Student: The target is a pimeloyl-ACP methyl ester carboxylesterase from Mucilaginibacter: MFKKVFICFLVFLYSNRCTAQSNDFSYHWESINGVKIFYRTAGNPGNPVIVLLHGFPSSSVMYQGLMQLLKIDFFLIAPDYPGHGYSDVPSSENYPFTFDNISNSIDLLLNQLKIHKYSLFMQDYGAPVGFRLALKHPENITALIIQNGNAYMDGFPEAQDPNGELQQYWRDKNKKYETDWINYYRKASSVLPGQWNFSTAVNPDRHILDADIMLKPGRLELFMQLWFDYGNNVKSYPLWHQYLKKYQPPVLITWGKEDTFFTVPGALAYLKDVPKAEIHLLNGGHWAATENNTAEIAELILSFFKRNSIN

The starting 64-residue minibinder is: MKIKDLPEGTMAERMYLSFVIQRLYTDGNLDDLSDDELREVLKRTRAITGTFSDEEIEEKVKRK

A model of the two together, with the target as the first chain:
């Protein structure tokens, strides 16, 4: 009698402890076609799933703060793309660094994890990756959450001039353009962490990690391959518009107004294809979800999911 | 690098503006910029984004 009561008591305590700890961050590597992909998770797997797709030049580290605020209500998955963050860096000979190949690697990861229903949080380069996932598996997508993720020429002033420097680069892979681009980022990464007076309000982790990764041998050249491939995203915009128009997914747009790369007209242009898109123009920049708008964006996501009954 | 040395509409200009804006919203430490340099950064950002009234520019310069 005493042994049976003791065993039941321990099982009850153990089960409650495991449930309570399931909301904590976890850190994983998964081999996908011989490339180890790092991903971080947080929250209860029984909750609605958000896959968080990072931007340039960062990794899933940029989402640590947002995930901390959302983990009670969601199951959160933030992968590092091949060549980024803590993921493997395959040779360009065996793995062409394109948005097609990156999105395919993320898709295979999600399939390996048996995740077939999810919302996409997409910042910057996360939009090209996320739209490729949505086009391939529209039935998997429960919502799109967009933070300065461009899908329209209206929001892309650098690319709007057909005779401009960037458009010429995409046509002619100009070696001077590449050299100038690489040299700029190498210089910025060498000095930027020392120029940041990391106040108590600024989490230094992303800035230090991004700079360290960019300065590794060959990494800026890899990142330049993706910037060259970005011209294929612009060519694909009509396909992304057709997806949006056909499927009318729930869309939340949280957009830093002071973004000089992707401007407010790009956020507003989503209404052309998704008239019901919920748009919030924020007092912030390109990294709004990572920096000064994290709490505001977390609250907008919570309200958005409730209003649209997204499971 | 100074904003006067960055031609408008270039990649280098957009990167510089973006990093200054990021600092403005994260820490506000812009001690390496003169008042006139910060004014120019905010005006060039406005030319691209349509943000920052003249009053907002002067407020941010004074707080620097």
């Amino acid at each position: 009698m005493f042994k049976k009561v003791f065993i039941c008591f321990l099982v009850f305590l153990y089960s409650n402890r495991c449930t309570a700890q399931s909301n904590d961050f976890s850190y994983h590597w998964e081999s996908i076609n011989g490339v180890k992909i790092f991903y971080r998770t947080a929250g209860n797997p029984g909750n609605p799933v958000i896959v968080l797709l990072h931007g340039f030049p960062s990794s899933s580290v940029m989402y640590q703060g947002l995930m901390q605020l959302l983990k009670i209500d969601f199951f959160l998955i933030a992968p590092d793309y091949p060549g980024h963050g803590y993921s493997d860096v395959p040779s360009s000979e065996n793995y062409p660094f394109t948005f097609d190949n990156i999105s395919n690697s993320i898709d295979l990861l999600l399939n390996q994890l048996k995740i077939h229903k999810y919302s996409l949080f997409m910042q910057d380069y996360g939009a090209p990756v996320g739209f490729r996932l949505a086009l391939k598996h529209p039935e998997n997508i429960t919502a799109l959450i967009i933070q300065n993720g461009n899908a329209y020429m209206d929001g892309f002033p650098e690319a709007q001039d057909p005779n401009g420097e960037l458009q010429q680069y995409w046509r002619d892979k100009n070696k001077k353009y590449e050299t100038d681009w690489i040299n700029y980022y190498r210089k910025a990464s060498s000095v930027l962490p020392g120029q940041w007076n990391f106040s108590t309000a600024v989490n230094p982790d992303r800035h230090i990690l991004d700079a360290d990764i960019m300065l590794k041998p060959g990494r800026l050249e890899l990142f330049m391959q993706l910037w060259f491939d970005y011209g294929n995203n612009v060519k694909s915009y009509p396909l992304w518009h057709q997806y949006l128009k056909k499927y009318q997914p729930p869309v939340l747009i949280t957009w830093g107004k002071e973004d000089t790369f992707f401007t407010v007209p790009g956020a507003l242009a989503y209404l052309k294809d998704v008239p019901k898109a919920e748009i919030h123009l924020l007092n912030g920049g390109h990294w709004a979800a990572t920096e000064n708008n994290t709490a505001e964006i977390a609250e907008l996501i919570l309200s958005f999911f409730k209003r649209n009954s997204i499971n | 690098m100074k904003i006067k040395d960055l031609p408008e509409g270039t990649m280098a200009e957009r990167m510089y503006l973006s990093f200054v804006i990021q600092r403005l919203y994260t820490d506000g430490n812009l001690d390496d910029l003169s008042d006139d340099e910060l004014r120019e950064v905010l005006k060039r950002t406005r030319a691209i984004t349509g943000t920052f009234s003249d009053e907002e520019i002067e407020e941010k310069v004074k707080r620097k």

Where does it sit?

Tutor: Mainly its first helix lies against target Tyr184, Trp196, Thr260, Phe261 and Glu291, while its second meets Glu258 and Thr260. Every structure and binding outcome here is computed, not measured.

Student: The first round changes binder Ile21→Val/Thr26→Ala/Asp27→Asn. Thr26 rests on target Glu291; the others make marginal contact. Should these go forward?

Tutor: Predicted binding seems unaffected, so the start remains the reference. Val21 gains packing on target Glu258 while Ala26 loosens from Glu291, perhaps an even trade.

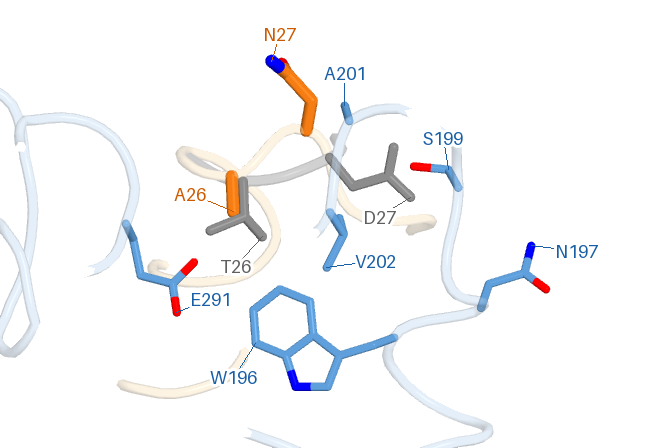
Thr26→Ala/Asp27→Asn near target Ser199 and Glu291, with old side chains gray, new ones orange and target residues blue. Here and below, any dashes link polar atoms that lie close in one sampled model; the text goes by what most predictions agree on, which may be fewer bonds.

Student: Arg23→Phe/Asp27→Glu: good idea or bad? Helical Arg23 lies on target Trp196, and Asp27 grazes Asn197 and Ser199.

Tutor: Good; predicted affinity rises, and this becomes the reference. Phe23 reaches target Trp196, Phe198, Val202 and His207, a largely nonpolar patch that plausibly suits a ring better than a charge. Glu27 adds a backbone hydrogen bond to Ser199, so either change may contribute.

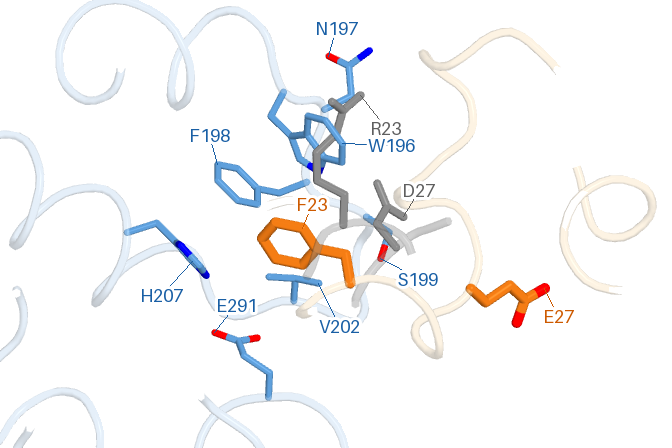
Arg23→Phe/Asp27→Glu beside target Trp196, Phe198, Ser199 and His207.

Student: Would Gln22→Glu/Asp31→Ser/Lys60→His destabilise the complex? Gln22 hydrogen-bonds to target Arg206 and leans on Trp287; the others lack steady contacts.

Tutor: No, it is predicted to be stabilised, and all three carry forward. Glu22 forms a salt bridge with Arg206 and hydrogen-bonds to target His207. The charge pairing probably outweighs repulsion from nearby target Glu291, though it isn't tested alone.

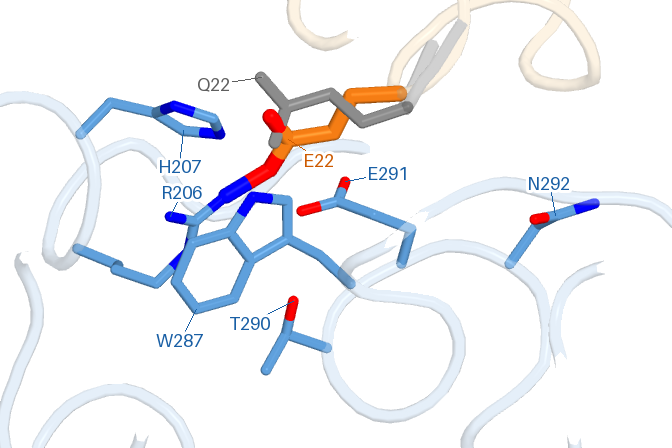
Gln22→Glu among target Arg206, His207, Trp287 and Glu291.

Student: Does Met11→Gly/Asn29→Pro/Asp32→Asn raise, lower or preserve binding? Met11 skims target Trp181, and the two loop residues skim the region around Asn197.

Tutor: It raises predicted binding, giving a new reference. Pro29 sits on target Val202 and makes a backbone-to-backbone hydrogen bond with Asn197, while Asn32 bonds to Gln195's backbone. Gly11 touches little. Proline's rigidity may help settle the loop.

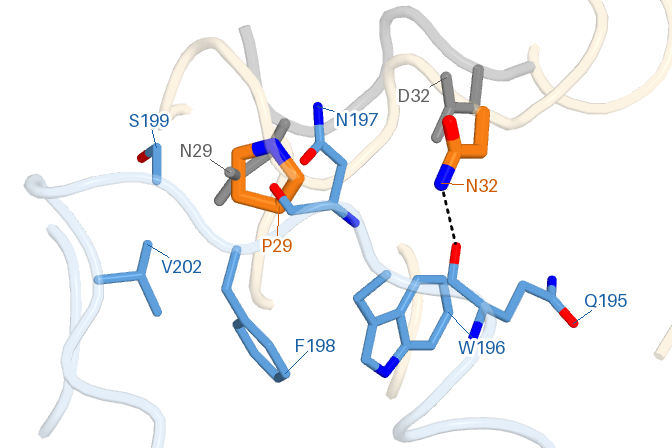
Asn29→Pro/Asp32→Asn along target Gln195, Asn197 and Val202.

Student: Suppose we introduce Arg14→Lys/Tyr25→Asp. Arg14 lies against target Glu158 and Phe261 and hydrogen-bonds twice with Thr260. Tyr25 bonds to Glu258 and covers Asn283, Gly284 and Asn292.

Tutor: Predicted binding weakens sharply, and the binder shifts. Lys14 holds no steady contact, and Asp25 only brushes Asn283. Positive charge alone apparently cannot replace arginine's flat, hydrogen-bonding tip, and aspartate lacks tyrosine's broad surface.

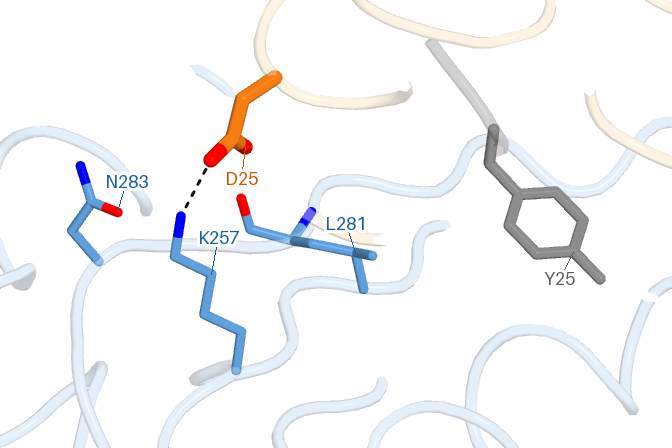
Tyr25→Asp near target Lys257 and Asn283, with the old binder laid onto the new pose.

Student: Should Leu6→Tyr/Phe23→Trp/Glu27→Asp go forward? Leu6 contacts target Tyr184, Phe23 occupies the Trp196 patch, and Glu27 now just grazes Ser199.

Tutor: No, predicted binding falls. Tyr6 and Asp27 make no lasting contact, and Trp23 keeps only Trp196. Its larger ring may fit the patch poorly.

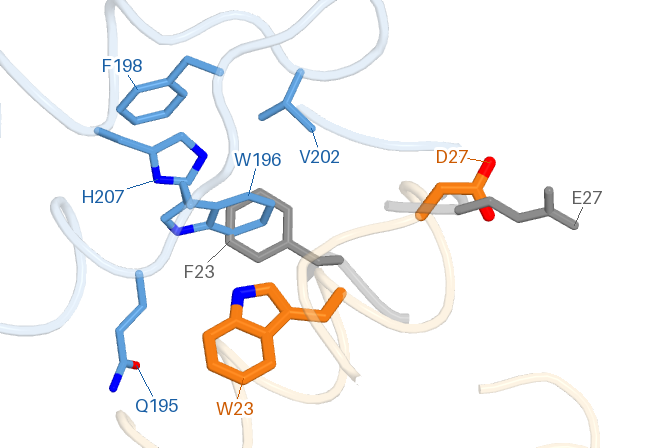
Phe23→Trp/Glu27→Asp near target Trp196, Phe198 and His207.

Student: Is Met1→Ser/Ser18→Thr/Phe23→Tyr a good idea? Met1 spans target Lys187, Ala188 and Leu192. Ser18 hydrogen-bonds to Thr260 and nestles against Phe261 and Trp287; Phe23 sits as before.

Tutor: Predicted affinity drops steeply. Ser1 disengages, Thr18 loses the hydrogen bond, and Tyr23 retains only target Phe198 and Val202. Threonine's extra methyl may crowd a tight spot, but all three changes cost contacts.

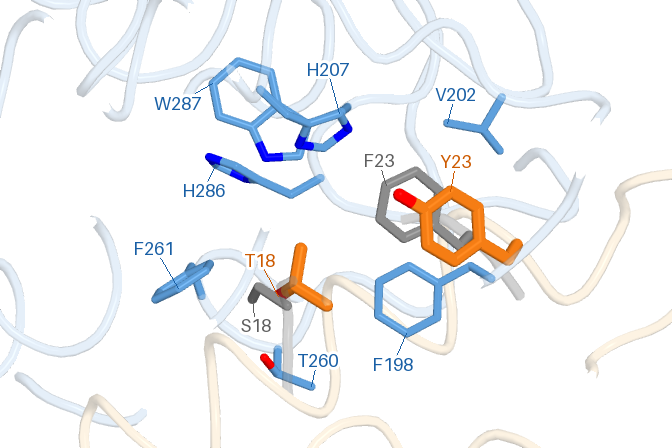
Phe23→Tyr/Ser18→Thr near target Phe198, Val202, Thr260 and Trp287.

Student: Would you expect Met1→Ala/Thr51→Lys to destabilise the complex? Besides its packing, Met1 has a backbone hydrogen bond to target Gln195. Loop residue Thr51 touches Lys257 and Glu258.

Tutor: Yes, strongly, in the prediction. Ala1 keeps the backbone bond but loses the packing, suggesting methionine's long nonpolar side chain matters. Lys51 keeps both neighbours, though its charge may sit badly beside target Lys257.

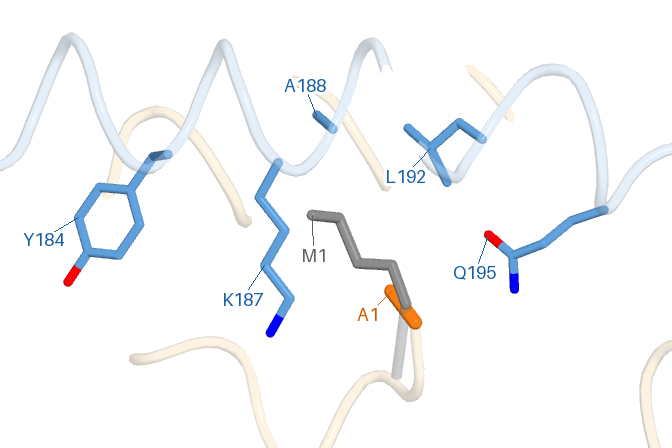
Met1→Ala beside target Lys187, Ala188, Leu192 and Gln195.

Student: Which way does Arg14→Tyr/Pro29→Asn/Asn32→Glu move binding? These residues hydrogen-bond to target Thr260, Asn197 and Gln195, respectively.

Tutor: Far down, as modelled. Tyr14 preserves the packing and its own backbone bond, but not arginine's bond to Thr260's backbone. Asn29 and Glu32 both lose their hydrogen bonds, probably loosening the loop.

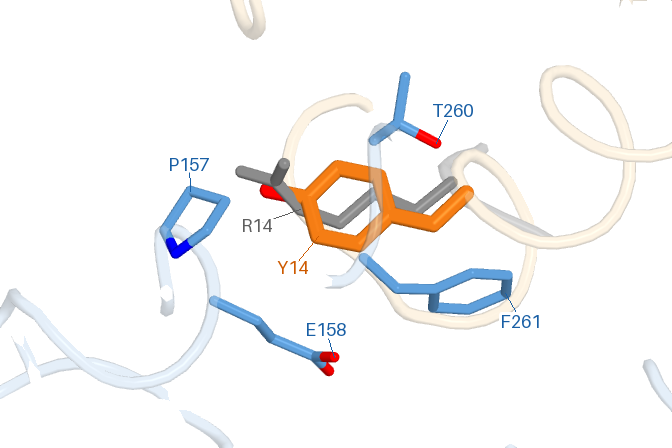
Arg14→Tyr beside target Glu158, Thr260 and Phe261.

Student: What would happen with Tyr25→Trp/Leu30→Ala? Tyr25 bonds to target Glu258, and Leu30 rests on Trp196.

Tutor: Binding is predicted to weaken. Trp25 still touches target Asn283 and Asn292 but loses Glu258, perhaps for want of tyrosine's hydroxyl. Little Ala30 scarcely reaches Trp196.

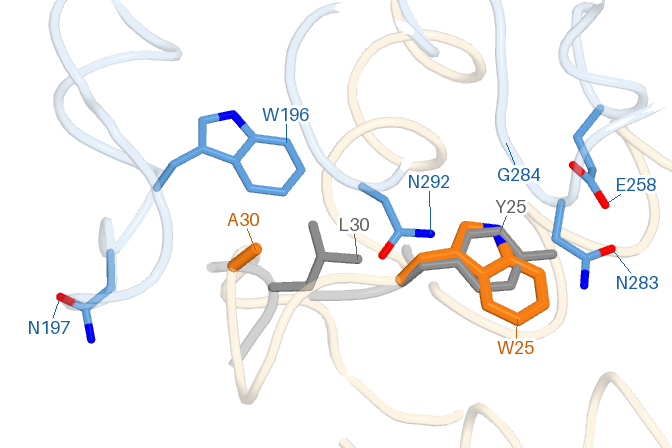
Tyr25→Trp/Leu30→Ala near target Trp196, Glu258 and Asn283.

Student: Should Tyr16→Ala/Phe23→Ala be adopted? Tyr16 lies on target Leu192 and hydrogen-bonds to Gln195, while Phe23 covers the Trp196 patch.

Tutor: No, predicted binding is far worse, and the binder cannot be placed reliably, so new contacts are unknown. Removing both rings presumably strips too much buried surface from the helix.

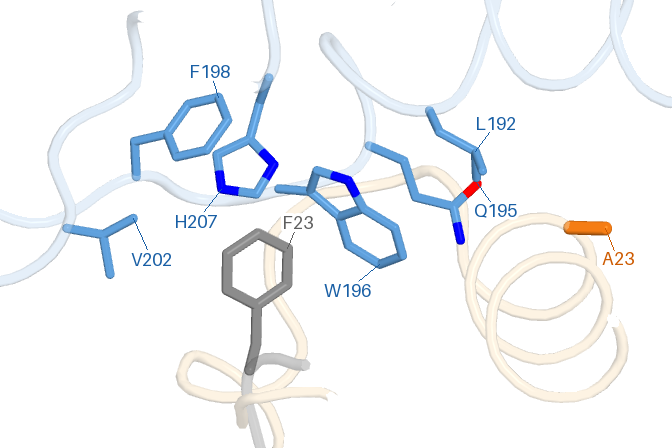
Phe23→Ala near target Trp196, Phe198 and Val202, with the variant laid onto the earlier design's pose.

Student: Good or bad: Gly28→Asn/Thr49→Glu? Gly28 skims target Asn197, and Thr49, in the second helix, contacts Glu258 and Thr260.

Tutor: Bad; predicted affinity falls a long way. Asn28 grazes target Ser199. Glu49 trades Thr260 for Thr263 and stays against Glu258, where like charges may repel. Binder Arg14 and Met15 also lose contacts.

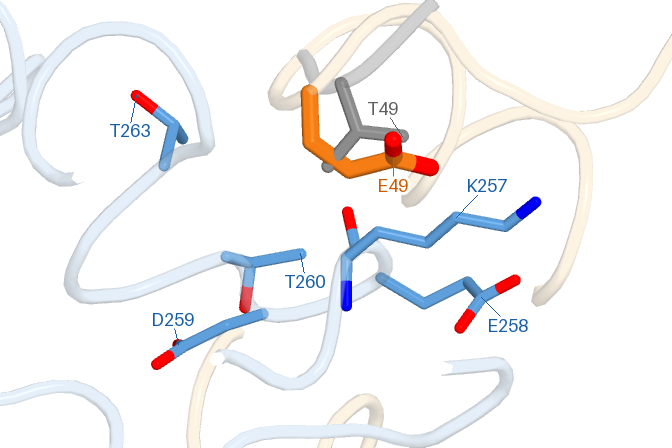
Thr49→Glu beside target Glu258, Thr260 and Thr263.

Student: Would Arg14→Tyr/Phe23→Tyr destabilise the complex? The old residues contact the target around Thr260 and Trp196.

Tutor: Yes, that is the prediction. Tyr14 again lacks the bond to Thr260's backbone. Tyr23 gains a hydrogen bond to target His207 but leaves Trp196, so a new polar contact apparently doesn't cover the losses.

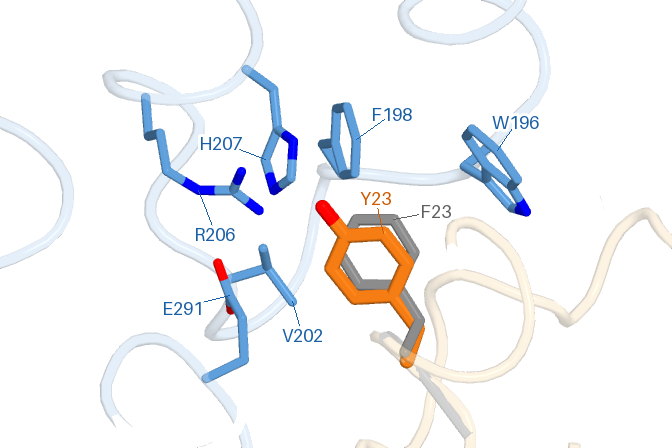
Phe23→Tyr among target Trp196, Phe198, Val202 and His207.

Student: Does Met1→Thr/Arg14→Asn/Gly28→Asn raise, lower or preserve binding? Met1 reaches target Lys187, Ala188 and Leu192, Arg14 spans Glu158 to Phe261, and Gly28 touches little.

Tutor: It lowers predicted binding. Thr1 packs only on Lys187. Asn14 hydrogen-bonds to target Thr260 but loses Glu158, while Asn28 picks up Ser199. The shorter side chains at 1 and 14 probably cover too little.

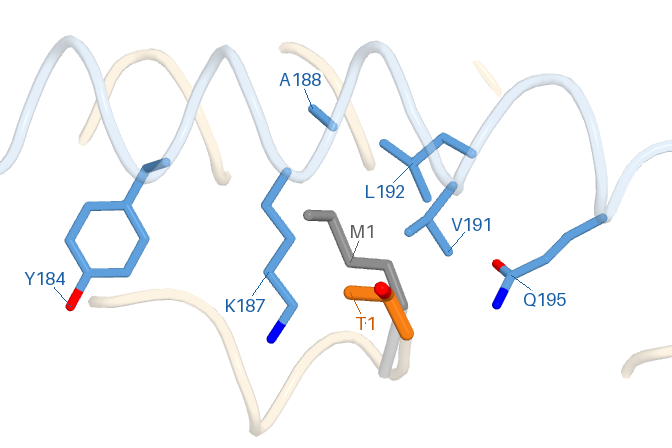
Met1→Thr beside target Lys187, Ala188 and Leu192.

Student: Suppose we introduce Leu17→Tyr/Glu22→Asp/Thr51→Ala. Leu17 rests on target Thr260, Glu22 pairs with Arg206, and Thr51 meets Lys257 and Glu258.

Tutor: Predicted binding weakens greatly. Tyr17 still contacts Thr260, but Ala51 hardly reaches its neighbours. Asp22, one carbon shorter, loses the salt bridge yet stays near target Glu291, likely keeping the repulsion without the reward.

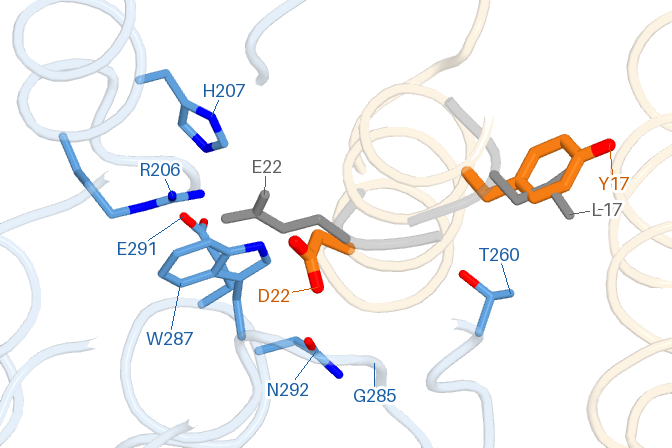
Glu22→Asp/Leu17→Tyr near target Arg206, Thr260 and Glu291.

Student: Which design is best overall?

Tutor: The reference from round four, predicted to bind far better than the start, with a confidently modelled interface. It carries Met11→Gly/Gln22→Glu/Arg23→Phe/Asp27→Glu/Asn29→Pro/Asp31→Ser/Asp32→Asn/Lys60→His: MKIKDLPEGTGAERMYLSFVIEFLYTEGPLSNLSDDELREVLKRTRAITGTFSDEEIEEHVKRK

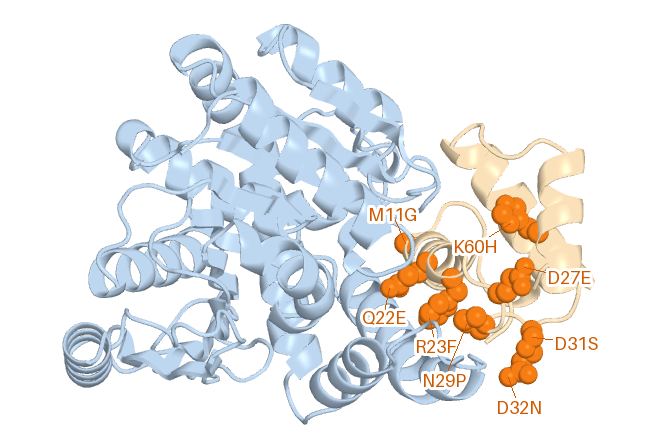
The final complex, with the target pale blue, the binder pale orange and side chains differing from the start as orange spheres.

Student: What does this target want from a binder?

Tutor: The predictions favor a helix with phenylalanine at 23 on the target's Trp196 patch and glutamate at 22, long enough to reach Arg206. They favor Arg14 and a small Ser18 hydrogen-bonding to target Thr260, Tyr16 bonding to Gln195, and Tyr25 bonding to Glu258. Binder Met1 supplies nonpolar reach to Leu192, while Pro29, Leu30 and Asn32 hold the loop along target Gln195 to Asn197.

They disfavor shortening positions 1, 14 or 22, enlarging the ring at 23, replacing Tyr25, and putting an acid at 49 beside target Glu258. Because the changes come in groups, each single-position preference remains an inference.